Biochemist: The target is a PD-(D/E)XK endonuclease-like domain-containing protein from Archaea: MQKIDDIHGTEIRLYSNEMKLAGTADCIAKYDGELSIIDYKTKRSNQQEEWMTEHFIQATAYSEMFAELTGIDVNQIVILVSSEKNTRMEFIKKAEDYRGLLTQRLNQFYEILP

The starting antibody Fv, numbered sequentially along each chain, is: VH: DVQLQESGPSLVKPSQTLSLTCSVTGDSITDSAFSWIRKFPGNRLEYMGFVLDERFTFYNPSLKSRISITRDTSKNQYYLDLNSVTTEDTATYYCANLITGYWGQGTLVTVSA VL: DIVLTQSPATLSVTPGNSVSLSCRASQSVSKNLHWYQQKSHESPRLLIKYASELMSGIPSRFSGSGSGTDFTLSINSVETEDFGMYFCQQTKDILMTFGGGTKLEIK

Modelled complex:
Amino acid sequence: MQKIDDIHGTEIRLYSNEMKLAGTADCIAKYDGELSIIDYKTKRSNQQEEWMTEHFIQATAYSEMFAELTGIDVNQIVILVSSEKNTRMEFIKKAEDYRGLLTQRLNQFYEILP
Amino acid sequence: DVQLQESGPSLVKPSQTLSLTCSVTGDSITDSAFSWIRKFPGNRLEYMGFVLDERFTFYNPSLKSRISITRDTSKNQYYLDLNSVTTEDTATYYCANLITGYWGQGTLVTVSA
Amino acid sequence: DIVLTQSPATLSVTPGNSVSLSCRASQSVSKNLHWYQQKSHESPRLLIKYASELMSGIPSRFSGSGSGTDFTLSINSVETEDFGMYFCQQTKDILMTFGGGTKLEIK
């Protein structure tokens, strides 16, 4: 799909002092005209949206990191999944809808780290 | 306190490269983006771009073929290079931190033959 | 590009009166709208971020409101130190843009 436009960066190192996390976002670009955190996944078979929740949480973390570093609030997250059976799936979510789950994952992560 | 200070030439000839330095002193969010903004005669502000780290910069598309923004973390300095200037590039140039909202004092650059 | 239109271009006021400055965005910026003050021969100073969050050290006579496309900066009981230029800025898009400014001057 050629919905991606204005690619601003790929393989972008991000981190958050507040969350004590770091990671690398695949792409920050406009998707259907809206600035987005874009993540690419390859699966052997089609995956249901519920399996993708952890990826939505990860992309939401990238949105929070980007805002902490730049002040720019990227609320659209896009997960693009392709399979070996030539099936493509597109998942578009709002980062604001996943912040609660992100907080839960951070609390669990904090409890098991020294 | 964080202080930002622009330095560089005040007069540049057309077709030359405008080069400015932003020096940062005091405590800052060391990995937040640093930006260049210019103010034209008539009070119009233009966002030029920012650098976050070596792997992420953003340039205003109207300037993309001519602009470079870089940094030297060992010197706490940020740099602007604007190639092939014309009289339309005459402006006051500011460096700024996007997160804190701190701006430098600005430096007037005149492009004239 | 997201265009920010500020009005009025110039606002003349007697100290002690209250004023409101308008910023209108060409498309929704949600709450990603910020206000700066720039006095003569000074750097811009951030007053309000995210439409309504007053920055530390800014007098409480300043306030901001709005969301989406329509935003207002209000100054209650203008003081002589408040005269100067006021700019809005959006950070919804990676290409940040500024309004054309409102000049606040003594009547």
């Amino acid at each position: 799909m050629q919905k991606i436009d204005d690619i601003h960066g790929t393989e972008i190192r991000l981190y958050s002092n507040e969350m004590k996390l770091a990671g690398t976002a695949d792409c920050i670009a406009k998707y259907d005209g809206e600035l987005s955190i874009i993540d690419y996944k390859t699966k052997r078979s089609n995956q249901q949206e519920e399996w993708m929740t952890e990826h939505f949480i990860q992309a939401t973390a990238y949105s929070e990191m980007f805002a902490e570093l730049t002040g720019i609030d990227v609320n659209q997250i896009v997960i693009l999944v392709s399979s070996e059976k030539n099936t493509r799936m597109e998942f578009i979510k709002k980062a604001e809808d996943y912040r609660g789950l992100l907080t839960q994952r951070l609390n669990q992560f904090y409890e098991i780290l020294p | 306190d964080v202080q930002l200070q622009e330095s560089g030439p005040s007069l540049v000839k057309p077709s030359q490269t405008l080069s400015l330095t932003c020096s940062v002193t005091g405590d800052s969010i060391t990995d937040s983006a640093f930006s260049w903004i210019r103010k034209f005669p008539g009070n119009r502000l233009e966002y030029m771009g920012f650098v976050l780290d070596e792997r992420f910069t953003f340039y205003n598309p109207s300037l993309k073929s001519r602009i470079s923004i870089t940094r030297d973390t060992s010197k706490n300095q940020y740099y602007l290079d604007l190639n092939s200037v014309t009289t339309e590039d005459t402006a006051t140039y500011y460096c700024a931190n996007l997160i804190t909202g701190y701006w430098g004092q600005g430096t007037l650059v005149t492009v004239s033959a | 590009d997201i265009v920010l239109t500020q009005s009025p271009a110039t606002l003349s006021v007697t100290p002690g009166n209250s004023v409101s400055l308008s910023c209108r965005a060409s498309q929704s910026v949600s709450k990603n709208l910020h206000w700066y003050q720039q006095k003569s021969h000074e750097s811009p100073r951030l007053l309000i971020k995210y439409a309504s969050e007053l920055m530390s050290g800014i007098p409480s006579r300043f306030s901001g409101s709005g969301s989406g496309t329509d935003f207002t900066l209000s100054i209650n009981s203008v003081e002589t130190e408040d005269f100067g230029m006021y700019f809005c800025q959006q950070t919804k898009d990676i290409l940040m843009t500024f309004g054309g400014g409102t000049k606040l001057e003594i009547k």

Structural biologist: Structures and outcomes alike are computed here, so no verdict rests on a measured affinity.

Biochemist: Does glycine in place of heavy Ala33 leave the target bound more firmly?

Structural biologist: No, less firmly, by prediction. The backbone hydrogen bond to target Leu69 survives, but the methyl group against target Thr70 is gone, suggesting that this small contact matters. The starting design remains our template, the best so far.

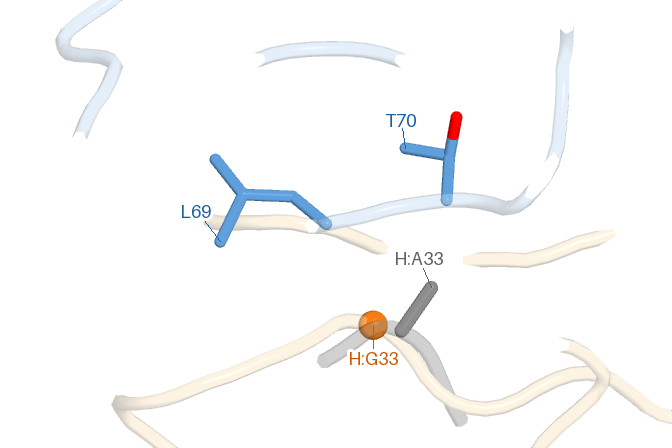
Glycine in place of heavy Ala33 near target Leu69 and Thr70, with old side chains gray, new ones orange and target residues blue. Dashes in these pictures mark polar contacts in a single prediction; some don't hold up in repeat predictions, and the text doesn't count them.

Biochemist: Would it bind better or worse with asparagine in place of heavy Phe50 and tyrosine in place of heavy Phe58?

Structural biologist: Worse, the model says. Phe50 covers target Thr70 and Ile72, whereas the small, polar asparagine only grazes Ile72. Either ring at 58 meets target His8, so I suspect the lost hydrophobic cover, though the swaps come together.

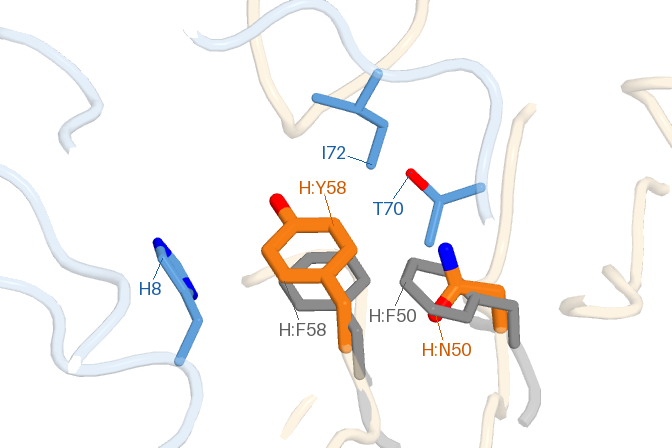
Asparagine at heavy 50 and tyrosine at heavy 58, with target His8, Thr70 and Ile72.

Biochemist: Would I regret ordering heavy-chain serines in place of Asp31 and Phe56, with tyrosine in place of Leu52?

Structural biologist: Probably; predicted binding gets worse. Ser31 still bonds to target Tyr15, now through its backbone. Tyr52 keeps leucine's contact with target Leu69 and adds Ile12 and Arg13. But Ser56 all but abandons the ring's site on target His8, Gly9, Ile12 and Phe66, which may outweigh those gains.

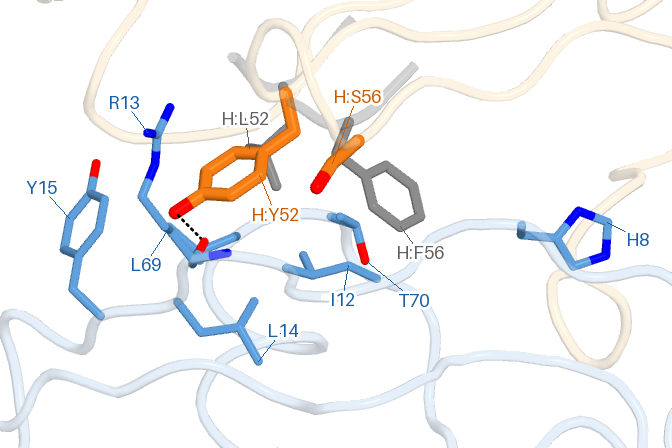
Tyrosine at heavy 52 and serine at heavy 56, with target His8, Ile12, Arg13 and Leu69.

Biochemist: Is the grip firmer with phenylalanine in place of heavy Leu52, leucine in place of light Lys92 and serine in place of light Asp93?

Structural biologist: No, it is predicted to be far weaker. Phe52 adds target Ile12 to its Leu69 contact, but CDR-L3 loses the salt bridges from Lys92 to target Glu34 and Asp93 to target Lys30. Lost charge pairing or the bulkier ring could be responsible.

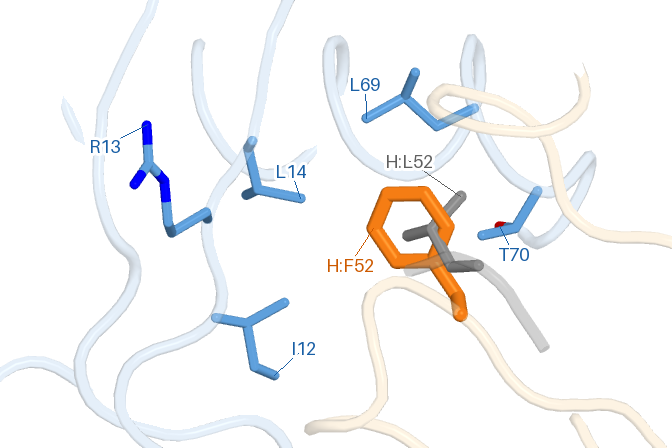
Phenylalanine at heavy 52, with target Ile12, Arg13 and Leu69.

Biochemist: Better or worse with methionine in place of heavy Ile99 and serine in place of light Asp93?

Structural biologist: Worse, in the prediction. Ile99, in CDR-H3, rests on target Leu69 and Thr70; methionine shifts to Thr70 and Gly71, and heavy Ala33 loses its backbone bond to Leu69. The bridge to target Lys30 also goes again, so either swap could contribute.

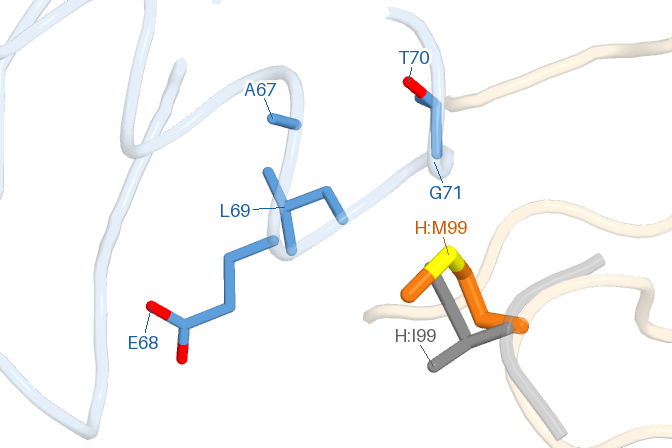
Methionine at heavy 99, with target Leu69, Thr70 and Gly71.

Biochemist: Would I regret serines in place of heavy Asp31 and light Thr91?

Structural biologist: No, predicted binding improves. Light Ser91 hydrogen-bonds to the backbone of target Gly71, which threonine only brushes. Heavy 31 gives up its bond to target Tyr15, while neighbouring Ser32 settles against target Leu69. Neither swap can take sole credit, and both enter the template.

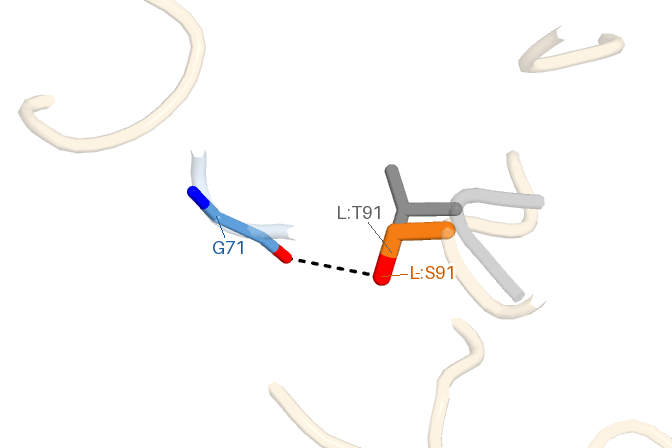
Serine at light 91, with target Gly71.

Biochemist: Is the target held more firmly with tyrosine in place of heavy Thr30 and serine in place of light Asn32?

Structural biologist: No, about as firmly, by prediction. Thr30's backbone bond to target Tyr15 goes, as does light Lys92's salt bridge, suggesting neither is essential. Light 32 only skims target Asp73 either way. The template stays.

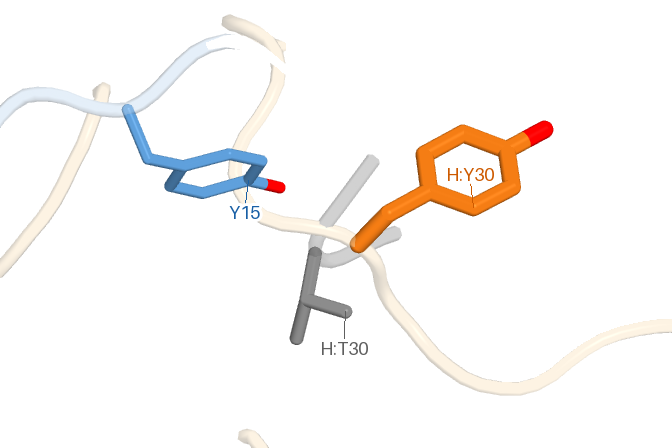
Tyrosine at heavy 30, with target Tyr15.

Biochemist: Better or worse with methionine in place of heavy Leu52, tryptophan in place of heavy Phe56 and glutamine in place of light Ser91?

Structural biologist: Worse, as modelled. Met52 keeps target Leu69. Trp56 trades target His8 and Gly9 for Thr70, and Gln91 moves its hydrogen bond from the target's Gly71 backbone to Thr70's. Heavy Phe50 loses Thr70, so the larger side chains may crowd it out.

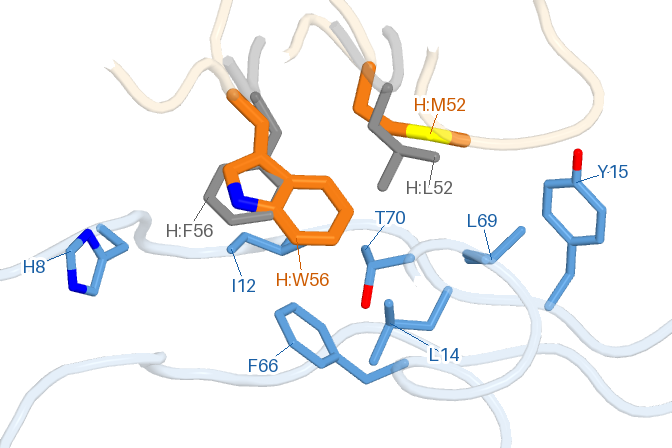
Tryptophan at heavy 56 and methionine at heavy 52, with target His8, Ile12, Phe66, Leu69 and Thr70.

Biochemist: Would I regret asparagine in place of heavy Asp53?

Structural biologist: No, computed binding improves, and this becomes the template. The salt bridge with target Arg13 gives way to a hydrogen bond with its backbone, and heavy Arg55 gains bonds to target Thr10. An amide can donate hydrogen bonds as well as accept them, which may suit this strand better than a carboxylate.

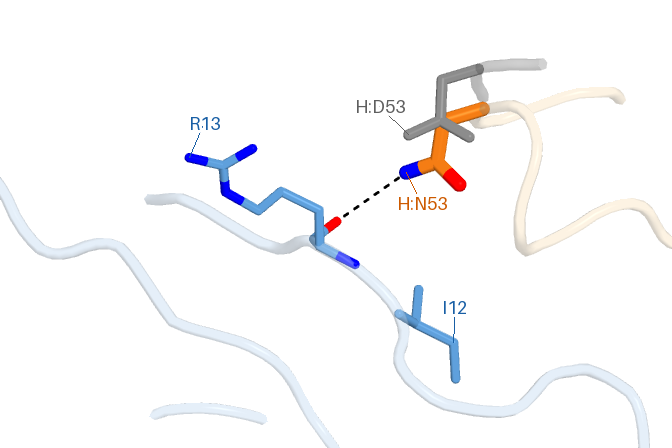
Asparagine at heavy 53, with target Ile12 and Arg13.

Biochemist: Is binding firmer with heavy-chain glycine in place of Ser32, isoleucine in place of Thr57 and tyrosine in place of Phe58?

Structural biologist: Yes, firmer by prediction, and all three join the template. Gly32 eases off target Leu69, while 57 still grazes target His8 and 58 still lies against it. Heavy Leu52 now reaches target Phe66, hinting at a snugger fit, but the contacts don't show which swap helps.

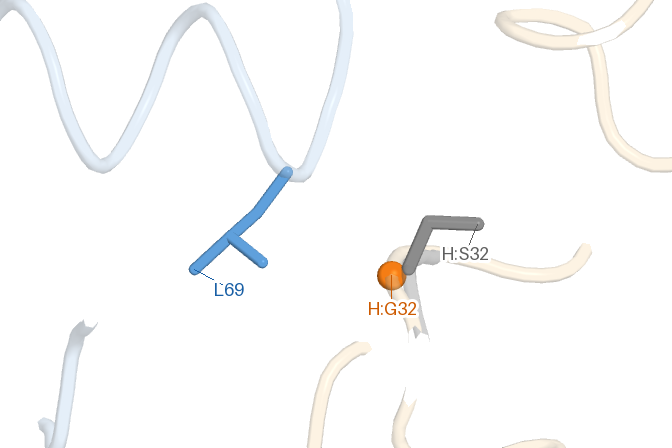
Glycine at heavy 32, with target Leu69.

Biochemist: Better or worse with glycine in place of heavy Ala33, alanine in place of heavy Ile99 and leucine in place of light Ile94?

Structural biologist: The prediction is worse. Leu94 exchanges target Ile72 for Leu35 and Phe66, but Gly33 loses target Thr70 and Ala99 loses target Leu69. Thinner packing against that helix seems the likely cost, as glycine at 33 also hurts alone.

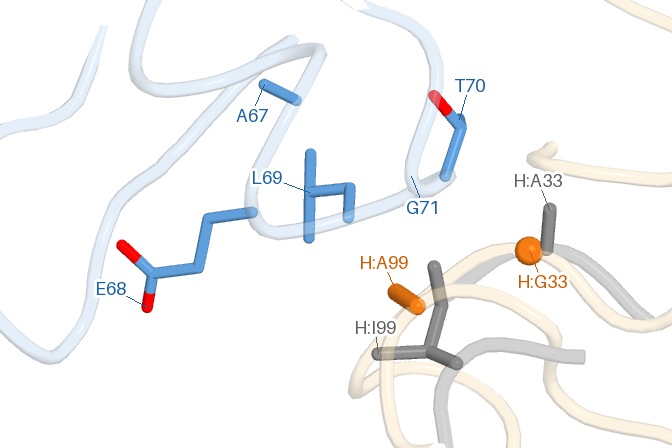
Alanine at heavy 99 and glycine at heavy 33, with target Leu69 and Thr70.

Biochemist: Would I regret valine in place of heavy Ile29?

Structural biologist: Not really; predicted binding is about the same. Neither residue makes a lasting contact with the target, and we keep the template.

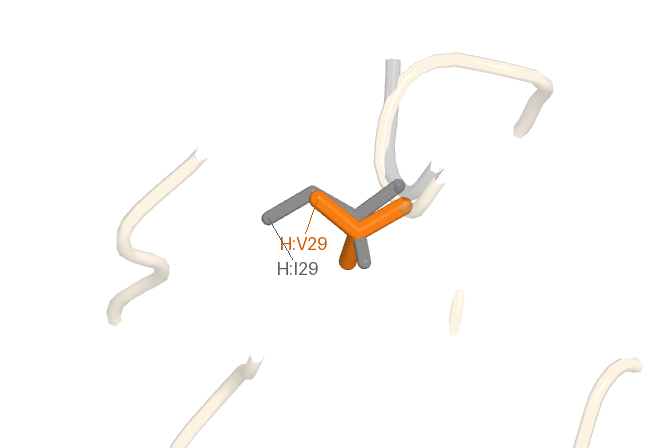
Valine at heavy 29, with no target residue close enough to draw.

Biochemist: Is the hold firmer with methionine in place of heavy Phe56 and leucine in place of light Ile94?

Structural biologist: No, the computed hold is similar, so the template stands. Met56 loses target Ile28 but keeps His8, Ile12 and Phe66, while Leu94 adds target Leu35 and Phe66. A flexible hydrophobic chain seems able to stand in for the ring, though leucine may be compensating.

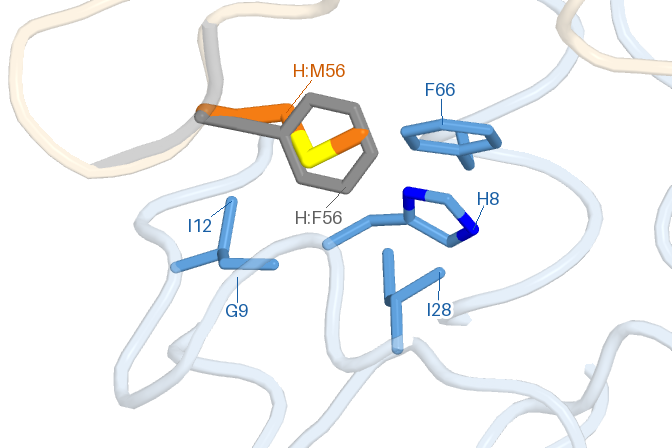
Methionine at heavy 56, with target His8, Ile12, Ile28 and Phe66.

Biochemist: Better or worse with histidine in place of heavy Ala33?

Structural biologist: Far worse, the model predicts. Histidine still touches target Thr70, but the backbone bond to target Leu69 is lost. The ring probably holds the two main chains apart, so glycine looks too small here and histidine too large.

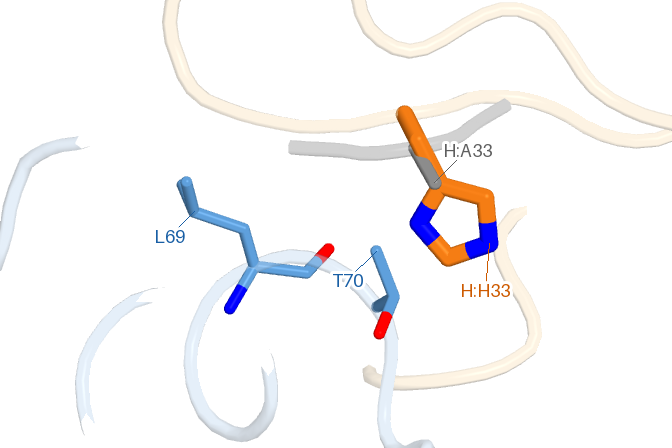
Histidine at heavy 33, with target Leu69 and Thr70.

Biochemist: Would I regret heavy-chain serine in place of Arg55, tryptophan in place of Phe56 and alanine in place of Ile99?

Structural biologist: Probably; predicted binding gets far worse. Ser55 loses arginine's packing against target Glu11 and Ile12, and Ala99 loses target Leu69. Trp56 keeps the ring's contacts and bonds to the backbone of target His8, yet heavy Phe50, Leu52 and Tyr58 each lose a partner. Trimming and crowding may both contribute.

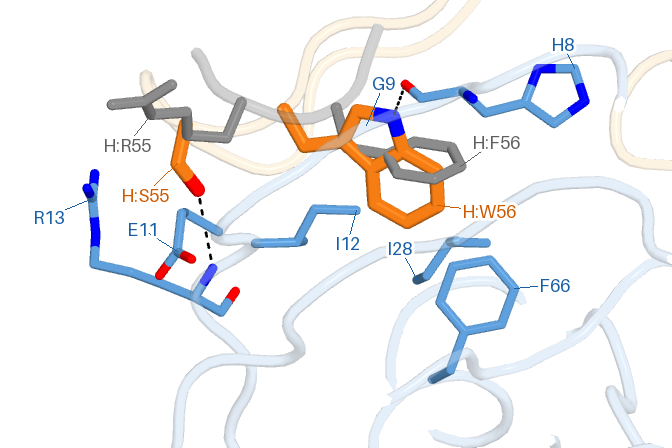
Tryptophan at heavy 56 and serine at heavy 55, with target His8, Glu11, Ile12, Ile28 and Phe66.

Biochemist: Which design comes out best?

Structural biologist: The template with heavy Ser31, Gly32, Asn53, Ile57 and Tyr58, plus light Ser91. It is predicted to bind far better than the start, with a confidently modelled interface: VH: DVQLQESGPSLVKPSQTLSLTCSVTGDSITSGAFSWIRKFPGNRLEYMGFVLNERFIYYNPSLKSRISITRDTSKNQYYLDLNSVTTEDTATYYCANLITGYWGQGTLVTVSA VL: DIVLTQSPATLSVTPGNSVSLSCRASQSVSKNLHWYQQKSHESPRLLIKYASELMSGIPSRFSGSGSGTDFTLSINSVETEDFGMYFCQQSKDILMTFGGGTKLEIK

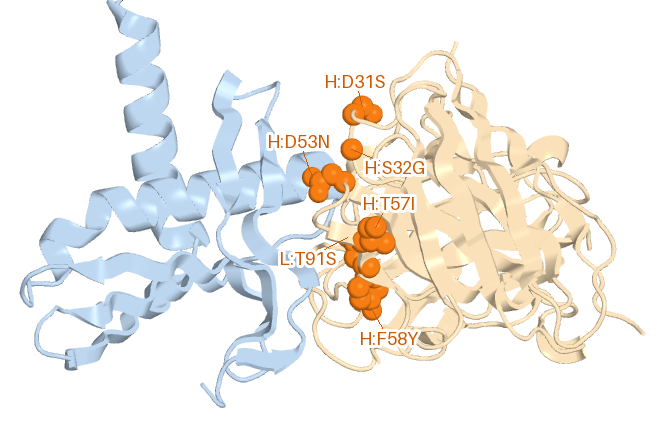
The final complex, with the target pale blue, the binder pale orange and changed side chains as orange spheres.

Biochemist: So what does this target want from a binder?

Structural biologist: The predictions favor hydrophobic cover over target Phe66, Leu69, Thr70 and Ile72, supplied by heavy Phe50, Leu52 and Ile99 with light Ile94 and Met96. Heavy 33 does best as alanine, which seems small enough to allow the backbone bond to target Leu69 while still touching Thr70.

Along the target's strand from His8 to Tyr15, they favor phenylalanine or perhaps methionine at heavy 56, an aromatic ring at 58 and neutral asparagine at 53, with Arg55 retained. Serine at light 91 and Asp93 beside it also belong to the better designs.

Avoid glycine or histidine at heavy 33. With less certainty, since those swaps come in groups, avoid shrinking heavy 50, 55, 56 or 99, putting an aromatic ring at 52 or tryptophan at 56, and removing the charge at light 93.